Antibody Fv substitutions against a DUF4440 domain-containing protein

An aspartate in a short loop between two alanine-rich helices marks the binding site on this target, a DUF4440 domain-containing protein from Pseudomonadota. All structures and outcomes described here are model predictions, and none comes from an experiment.

Target sequence: MQTANAATPQEEASAFFLKFAAAQNAHDIAAVRALLWDSPDFLWVTRGVQIRGAKAALDNFSSYYSGTWQLEPEMDKLSVRALTADTMQILVPVVFTRGNPGQTPQKAKFLISQTLIRAADGWHVATILPVADTQLK

Starting Fv: VH: QVQLVESGGGVVQPGRSLRLSCAASGFTFSEYLMHWVRQAPGKGLEWVAVISFNGNLKYSVDSVKGRFTISRDNSKNTLFLQMNSLRAEDTAVYYCAKRDFGYSAFIYFSVWGQGTTVTVSS VL: QSVLTQPPSVSAAPGQKVTISCSGSSSNIRFIGFSWYQQLPGTAPKLLIYDNSKRPSGIPDRFSGSKSGTSTTLGITGLQTGDEADYYCGTTDYTGVTYVFGGGTKLTVL

Predicted starting complex, target first:
């Protein structure tokens, strides 16, 4: 039995994205797996490449974990649209620090869109759509 | 079932080294982050270090940085803590702990070993 | 660097109820849950409460947890002499990488 009725959509979205970022920052592949929608319809689009299905997404995140991969979300700018009781969309700016093994990591800022689906055990991300923000420094 | 067993503790002089081991069983070790936690005599619990599932991310408490190194061998289901340049304040029982993920809380330690005692004295 | 503050000791008689508080200082902790650990004398810590209020299998329902804002409370009803132990709250930092424990509370059952 769930112990709490709704926090506001803003509160739920903030808690979810902090949890997602924390799992990524720890390179915690098991925690990331738990937060993805386990469906072949999961979609992550990055650099024009479509990564379909949670398994393919986990493989890709795991490859990032061989190098530098860290997220600094701007939580004060997180916005949310509650599309249904069980579906919401997050929009949040995130500074990524990324680099291959042995290379100097570089920072880049993206506006991250995620669609979340509610299941019995909580919210899960169904889509991840990063937009590069080359106009802001 | 799920079990963690530490070993390698002992009595050593300041400046010496010890290597602790933690044998894991009953879960897929290679999928979980592992932690070391210590407890000085008569004191509370102090978090010491974490290592990611593939070993590429390691963090430790500032008081041990540069002296202690956490590592793992996933083929042998074993966690390690290499402790160099030991000081009297490192005297403690050292526990290994399995990290689990919670939907309301980020992490918690579901399983602890029995601990191994390190005593640093002249 | 969040500090988790617990009272150093509490006491109560067998059969009574006691609560143990744990207060965090960081505003981000409102999104981060707490766990509680029991350490009986001479033994390793044991998980007592996770996800603020959930009990692992084998923990009786006379142990309860709750969260309010940046604070958590462990409740123990029907106190038994075997409950005499140290109790620690714990949480991750908001990055998810490191962990912090409260200073511990010694429960005496008189």
């Amino acid at each position: 039995m769930q112990t709490a009725n709704a926090a506001t959509p803003q509160e739920e979205a903030s808690a979810f994205f902090l949890k997602f970022a924390a799992a990524q920052n720890a390179h915690d592949i098991a925690a990331v797996r738990a937060l993805l929608w386990d469906s072949p319809d999961f979609l992550w689009v990055t650099r024009g490449v479509q990564i379909r299905g949670a398994k393919a997404a986990l493989d890709n995140f795991s490859s990032y974990y061989s190098g530098t991969w860290q997220l600094e979300p701007e939580m004060d700018k997180l916005s949310v649209r509650a599309l249904t009781a069980d579906t919401m969309q997050i929009l949040v700016p995130v500074v990524f620090t990324r680099g291959n093994p042995g290379q100097t990591p570089q920072k880049a800022k993206f506006l991250i869109s995620q669609t979340l689906i509610r299941a019995a055990d909580g919210w899960h991300v169904a889509t991840i759509l990063p937009v590069a923000d080359t106009q802001l420094k | 079932q799920v079990q963690l067993v530490e070993s390698g503790g002992g009595v050593v002089q300041p400046g010496r080294s010890l290597r602790l081991s933690c044998a894991a069983s009953g879960f897929t070790f290679s999928e979980y982050l592992m932690h070391w936690v210590r407890q000085a005599p008569g004191k509370g619990l102090e978090w010491v270090a974490v290592i990611s599932f593939n070993g590429n991310l390691k963090y430790s408490v500032d008081s041990v940085k540069g002296r202690f190194t956490i590592s793992r061998d996933n083929s042998k289901n074993t966690l390690f803590l290499q402790m160099n340049s030991l000081r009297a304040e490192d005297t403690a029982v050292y526990y290994c702990a399995k990290r689990d993920f919670g939907y309301s809380a980020f992490i918690y330690f579901s399983v602890w070993g029995q601990g191994t005692t390190v005593t640093v004295s002249s | 660097q969040s500090v988790l503050t617990q009272p150093p000791s509490v006491s109560a008689a067998p059969g009574q109820k006691v609560t143990i508080s744990c207060s965090g200082s960081s505003s981000n902790i409102r999104f981060i849950g707490f766990s509680w650990y029991q350490q009986l004398p001479g033994t390793a810590p044991k998980l007592l409460i996770y996800d603020n209020s959930k009990r692992p299998s084998g923990i009786p329902d006379r142990f309860s947890g709750s969260k309010s804002g940046t604070s958590t409370t462990l409740g123990i009803t029907g106190l038994q002499t075997g409950d005499e132990a140290d109790y620690y709250c714990g949480t991750t930092d908001y990055t998810g990488v490191t962990y912090v424990f409260g200073g511990g509370t010694k429960l005496t059952v008189l």

Numbering is sequential along each chain. Binder residues carry VH or VL, and all others belong to the target.

The first candidate is VH p.Ser52Val + VH p.Phe106Gln + VL p.Tyr94Phe. VH Phe106, in CDR-H3, rests on Leu18, Lys19 and Ala22, while the other two only graze the site. Against the target, this form is predicted to perform far worse than the starting design. No reliable pose emerges, possibly because polar glutamine covers the helix face poorly.

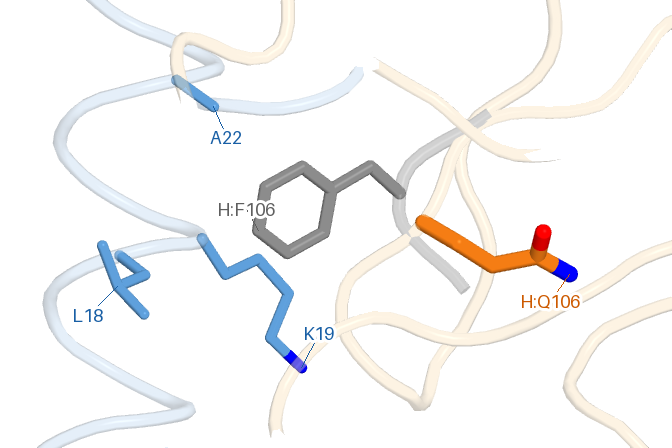
VH p.Phe106Gln is shown with the old side chain gray, the new one orange, and target Leu18, Lys19 and Ala22 blue. Only one of the repeated predictions is pictured each time, with dashes for its possible hydrogen bonds; the discussion ignores those that don't recur across predictions.

Next is VH p.Leu57Thr + VH p.Arg99His + VL p.Thr95Leu. VH Leu57 covers Ala26 and His27, VH Arg99 forms a salt bridge with Asp28, and VL Thr95 brushes Ala22 and Asn25. The prediction for the binder is that this set makes it bind worse. Threonine loses Ala26 and histidine offers Asp28 only a hydrogen bond, so both packing and charge pairing probably suffer.

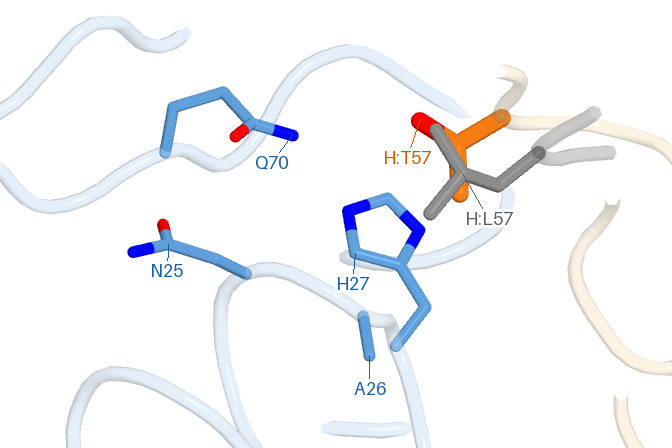
VH p.Leu57Thr is shown beside target Asn25, Ala26, His27 and Gln70.

VH p.Phe101Tyr + VL p.Phe31Ile + VL p.Thr95Tyr alters two rings: VH Phe101 lies against Lys19, Ala31, Ala34 and Leu35, and VL Phe31 against Ser14, Ala15 and Leu18. When these substitutions enter the running best, predicted binding is greatly weakened. The pose shifts, VH Tyr101 touches only Ala30 and Ala31, and both VL positions disengage. The added hydroxyl may suit this largely nonpolar patch poorly.

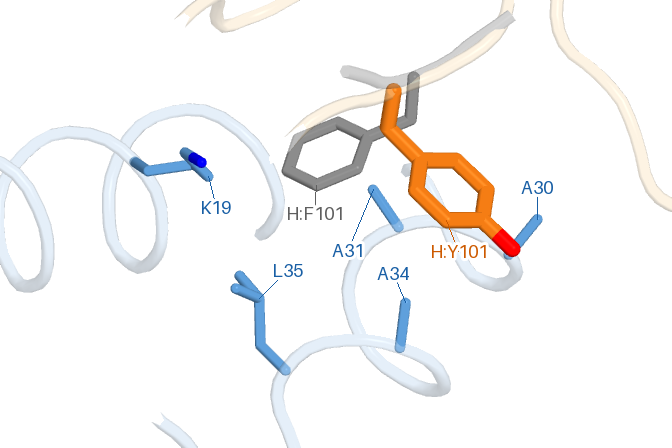
VH p.Phe101Tyr is shown with target Lys19, Ala31, Ala34 and Leu35.

VL p.Phe31Tyr + VL p.Thr95Val + VL p.Gly96Val changes that same CDR-L1 ring and two CDR-L3 residues skimming Ala22. If these substitutions are made, the binder is expected to bind far worse. It has no dependable pose; valine may not tolerate the space or backbone shape that glycine does.

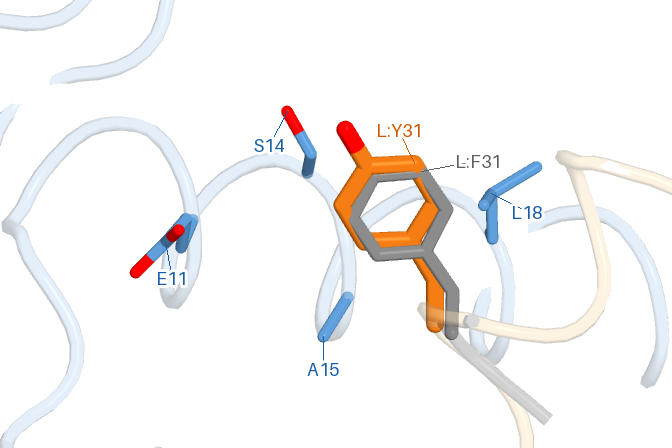
VL p.Phe31Tyr is shown near target Ser14, Ala15 and Leu18.

In VH p.Leu33Asn + VH p.Phe53Tyr, the outgoing CDR-H1 leucine touches Ala26 and Asp28, and the CDR-H2 phenylalanine touches His27, Ile29 and Tyr65. This form is predicted to perform better than the running best, and replaces it. Tyrosine keeps the ring's contacts, while asparagine stays against Asp28 and hydrogen-bonds to the Ala26 backbone. That bond plausibly helps, though neither substitution is tested alone.

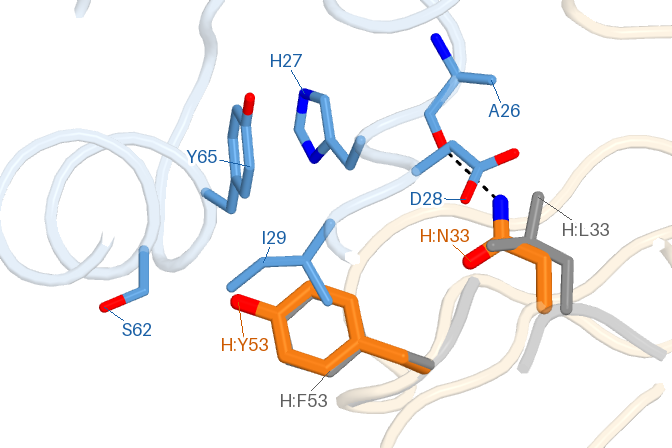
VH p.Leu33Asn + VH p.Phe53Tyr is shown with target Ala26, His27, Asp28, Ile29 and Tyr65.

VH p.Glu31Asp + VH p.Asn33Lys + VH p.Tyr103Lys changes, respectively, a salt bridge to Arg33, the Ala26 bond, and packing against Asp121 and Gly122. The computed verdict is that the set makes the Fv bind far worse. Its placement is uncertain, but a long lysine may crowd the spot where asparagine fits.

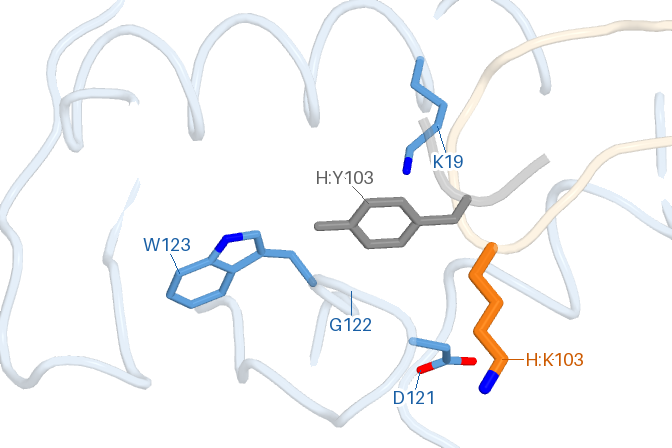
VH p.Tyr103Lys is laid onto the earlier pose, near target Lys19, Asp121 and Gly122.

VH p.Asn33Gln + VH p.Tyr53Trp + VH p.Leu57Asp replaces residues that together hold the stretch from Ala26 to Ile29. When it is introduced, modelled binding is sharply weakened. No convincing pose results. Larger side chains may overfill this region, and aspartate would bring charge where leucine provides nonpolar cover.

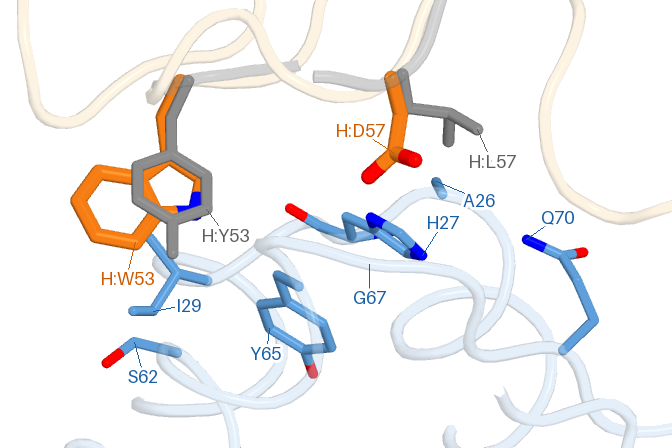
VH p.Tyr53Trp + VH p.Leu57Asp is laid onto the earlier pose, near target Ala26, His27, Ile29 and Tyr65.

VH p.Tyr53Gln + VL p.Thr95Asn + VL p.Gly96Lys removes the ring on His27, Ile29 and Tyr65 and alters two glancing contacts with Ala22. If it is made, the binder is predicted to bind far worse. Glutamine holds only Ile29, adding a bond to its backbone; both VL positions lose contact and the Arg33 salt bridge disappears. A hydrogen bond seems a poor exchange for broad aromatic packing.

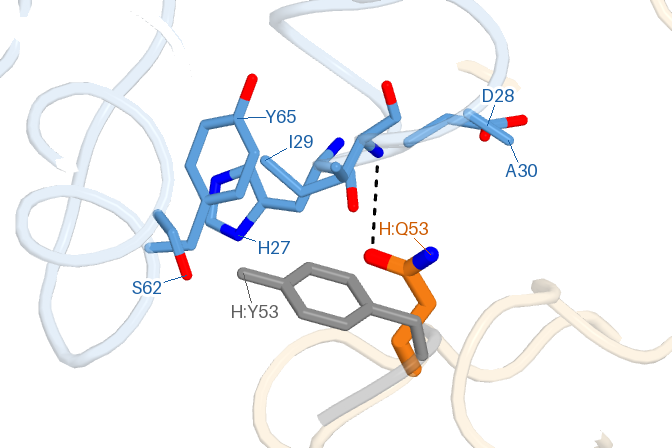
VH p.Tyr53Gln is shown with target His27, Ile29 and Tyr65.

VH p.Tyr53Phe + VH p.Asn56Tyr + VL p.Ile32Asn restores the original ring at that spot. VH Asn56 bonds to the backbone of Tyr65, Ser66 and Gly67, and VL Ile32 leans on Leu18. Against the target, this form is computed to perform far worse than the running best. The pose moves, and those bonds and the His27 and Leu18 contacts vanish. Since the starting design accommodates phenylalanine, the other two substitutions are likelier causes.

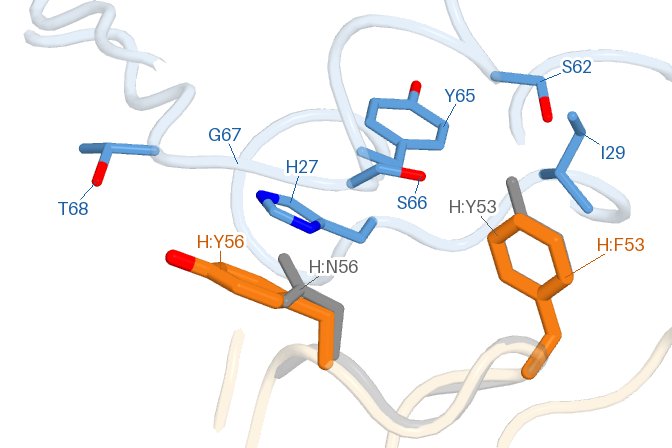
VH p.Tyr53Phe + VH p.Asn56Tyr is shown with target Ile29, Tyr65, Ser66 and Gly67.

VH p.Asn33Leu + VL p.Phe31Leu + VL p.Thr95Val exchanges the asparagine bonded to Ala26, a ring on Leu18 and a threonine grazing Asn25. The prediction is that this makes the Fv bind worse. VL Leu31 loses contact, and VH Leu33 packs without the backbone bond, again suggesting that the bond matters.

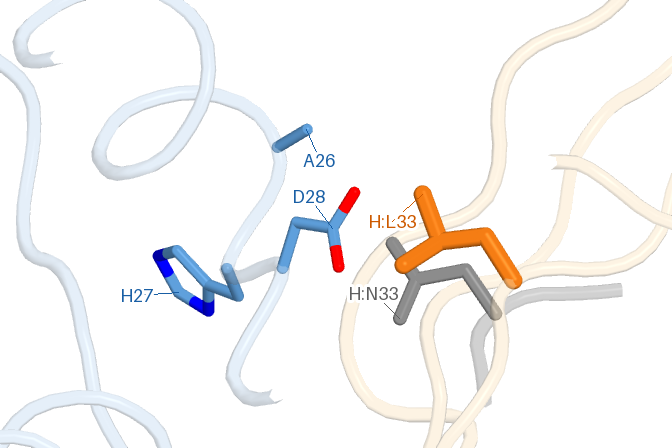
VH p.Asn33Leu is shown beside target Ala26, His27 and Asp28.

In VH p.Tyr103Gly + VH p.Ala105Ser + VL p.Phe31Leu, the outgoing tyrosine touches Asp121 and Gly122, the alanine Lys19, and the phenylalanine Leu18. When the set is introduced, predicted binding is improved, and it becomes the running best. The VH Gly103 backbone bonds to Lys19, VH Ser105 loses contact, VL Leu31 keeps Leu18, and VH Arg99 adds packing against Asp28. Glycine may let CDR-H3 settle more comfortably, although its share is not isolated.

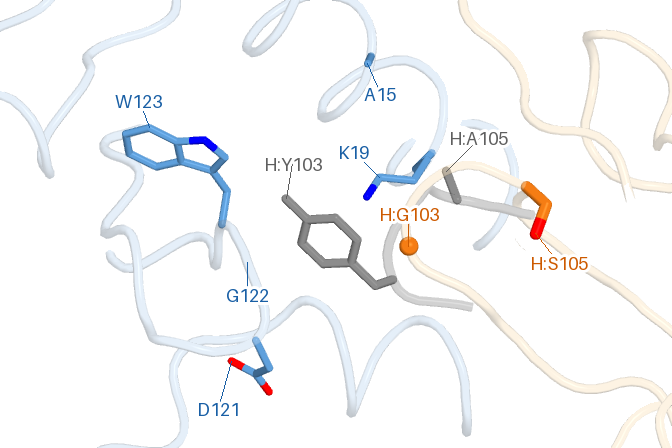
VH p.Tyr103Gly + VH p.Ala105Ser is shown with target Lys19, Asp121 and Gly122.

VH p.Asn56Lys + VH p.Phe101Tyr + VL p.Gly33Asp changes the asparagine bonded to Tyr65 and Ser66, the ring reaching Lys19 and Leu35, and a glycine without steady contact. If it is made, the binder is expected to bind worse. VL Asp33 gains a salt bridge to Lys19, apparently too little to offset losing the asparagine's bonds, the VH Gly103 bond and part of the ring packing.

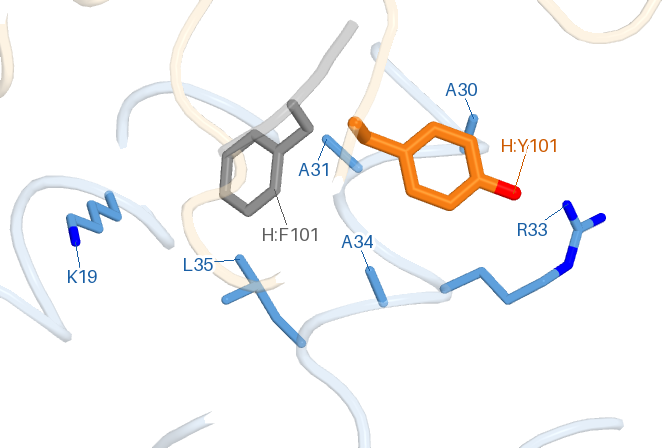
VH p.Phe101Tyr is shown among target Lys19, Ala30, Ala34 and Leu35.

VH p.Glu31Arg + VH p.Phe106Met + VL p.Gly96Tyr replaces the partner of Arg33, the ring on Leu18, Lys19 and Ala22, and a glycine skimming Ala22 and Ala26. This form is predicted to perform worse than the running best. The salt bridge is gone, methionine misses Ala22, and tyrosine finds no lasting contact. Placing positive charge near Arg33 probably contributes.

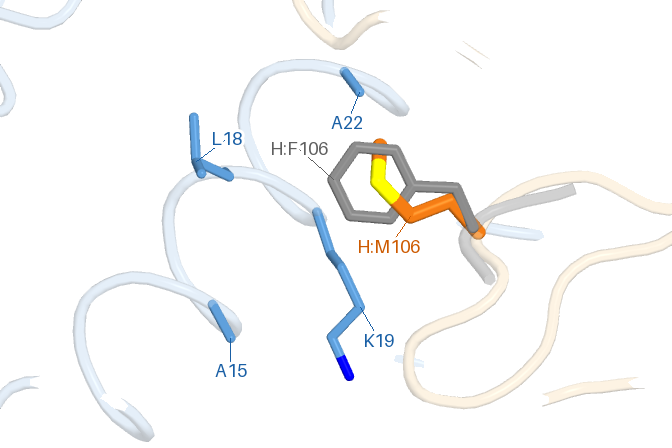
VH p.Phe106Met is shown against target Leu18, Lys19 and Ala22.

VH p.Asn56Ser + VH p.Phe101Tyr + VL p.Tyr94Met revisits the asparagine at Tyr65 and the ring at Leu35, along with a tyrosine now clear of the target. The computed verdict is that the set makes the Fv bind worse. Serine bonds to His27 and the Tyr65 backbone, but VH Asn54 loses its own Tyr65 bond. VH Tyr101 again leaves Lys19 and Leu35, a likely cost despite new hydrogen bonds elsewhere.

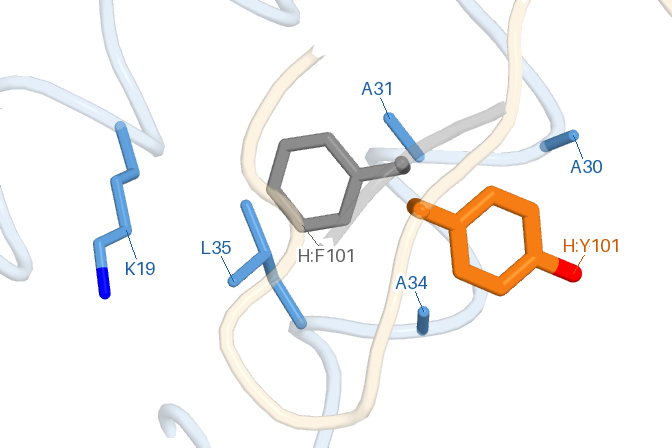
VH p.Phe101Tyr is shown with target Lys19, Ala30, Ala31, Ala34 and Leu35.

In VH p.Ser52Glu + VL p.Gly96Pro + VL p.Val97Ile, the outgoing serine and glycine graze Ala26, and the valine sits on Asn25 and Ala26. When these are introduced, predicted binding is greatly weakened. There is no trustworthy pose to inspect, but added bulk around Ala26 may prevent a close approach.

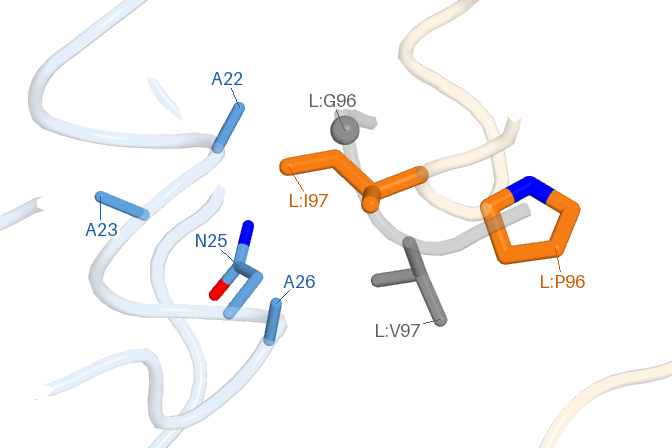
VL p.Gly96Pro + VL p.Val97Ile is shown near target Ala22, Asn25 and Ala26.

VH p.Gly102Tyr + VL p.Pro56Leu + VL p.Tyr94Ile changes a glycine brushing Lys19 and two residues without steady contact. If it is made, the binder is predicted to bind better, so all three are kept. Of the new side chains, only tyrosine reaches the target, faintly, at Asp121, which explains little. CDR-H3 may instead rearrange favorably: the VH Ser104 backbone gains bonds to Lys19 and Asp121, although VH Gly103 loses its bond and VH Asn56 its bond to Ser66.

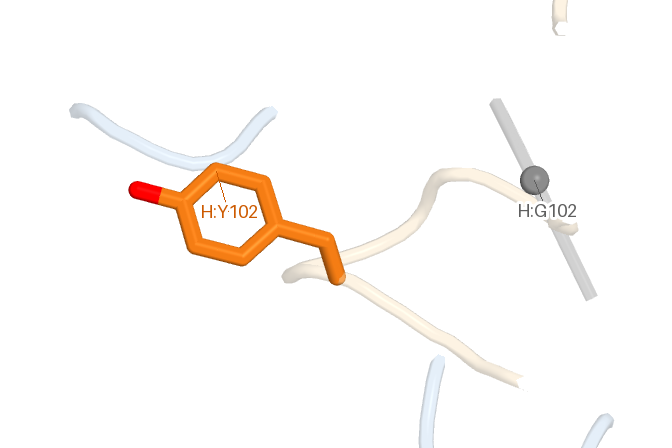
VH p.Gly102Tyr is shown with the earlier binder laid onto the candidate's pose and no target residue near enough to draw.

This candidate is the overall best, predicted to bind far better than the start. It carries VH p.Leu33Asn + VH p.Phe53Tyr + VH p.Gly102Tyr + VH p.Tyr103Gly + VH p.Ala105Ser + VL p.Phe31Leu + VL p.Pro56Leu + VL p.Tyr94Ile.

Final Fv: VH: QVQLVESGGGVVQPGRSLRLSCAASGFTFSEYNMHWVRQAPGKGLEWVAVISYNGNLKYSVDSVKGRFTISRDNSKNTLFLQMNSLRAEDTAVYYCAKRDFYGSSFIYFSVWGQGTTVTVSS VL: QSVLTQPPSVSAAPGQKVTISCSGSSSNIRLIGFSWYQQLPGTAPKLLIYDNSKRLSGIPDRFSGSKSGTSTTLGITGLQTGDEADYYCGTTDITGVTYVFGGGTKLTVL

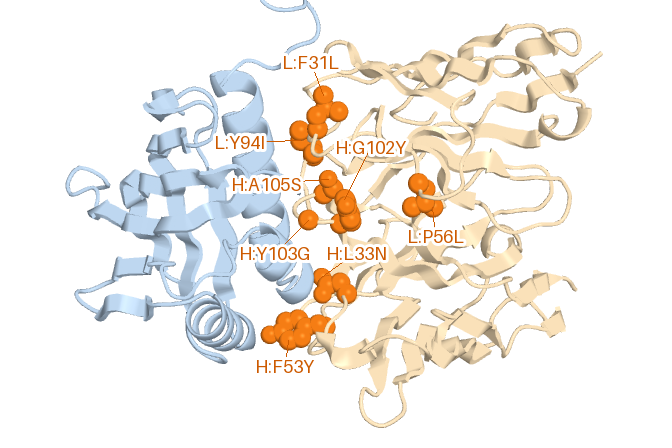
The whole final complex is shown with the target pale blue, the binder pale orange, and side chains differing from the start as orange spheres.

The predictions favor a binder that surrounds the Asp28 loop, with VH Arg99 pairing with its charge, a compact VH Asn33 bonding to the Ala26 backbone, and aromatic VH Tyr53 spanning His27, Ile29 and Tyr65. Nonpolar VH Leu57 and VL Val97 cover Ala26, acidic VH Glu31 meets Arg33, and CDR-H2 asparagines suit the backbone around Tyr65. On the helices, the predictions prefer VH Phe101, VH Phe106 and hydrophobic VL Ile32, with CDR-H3 backbone available to Lys19 and Asp121.

They disfavor tyrosine at VH 101, longer side chains at VH 33, polar replacements for these packing residues, and added bulk at VH Ser52 or VL Gly96. Because every candidate combines substitutions, each single-position preference remains an inference.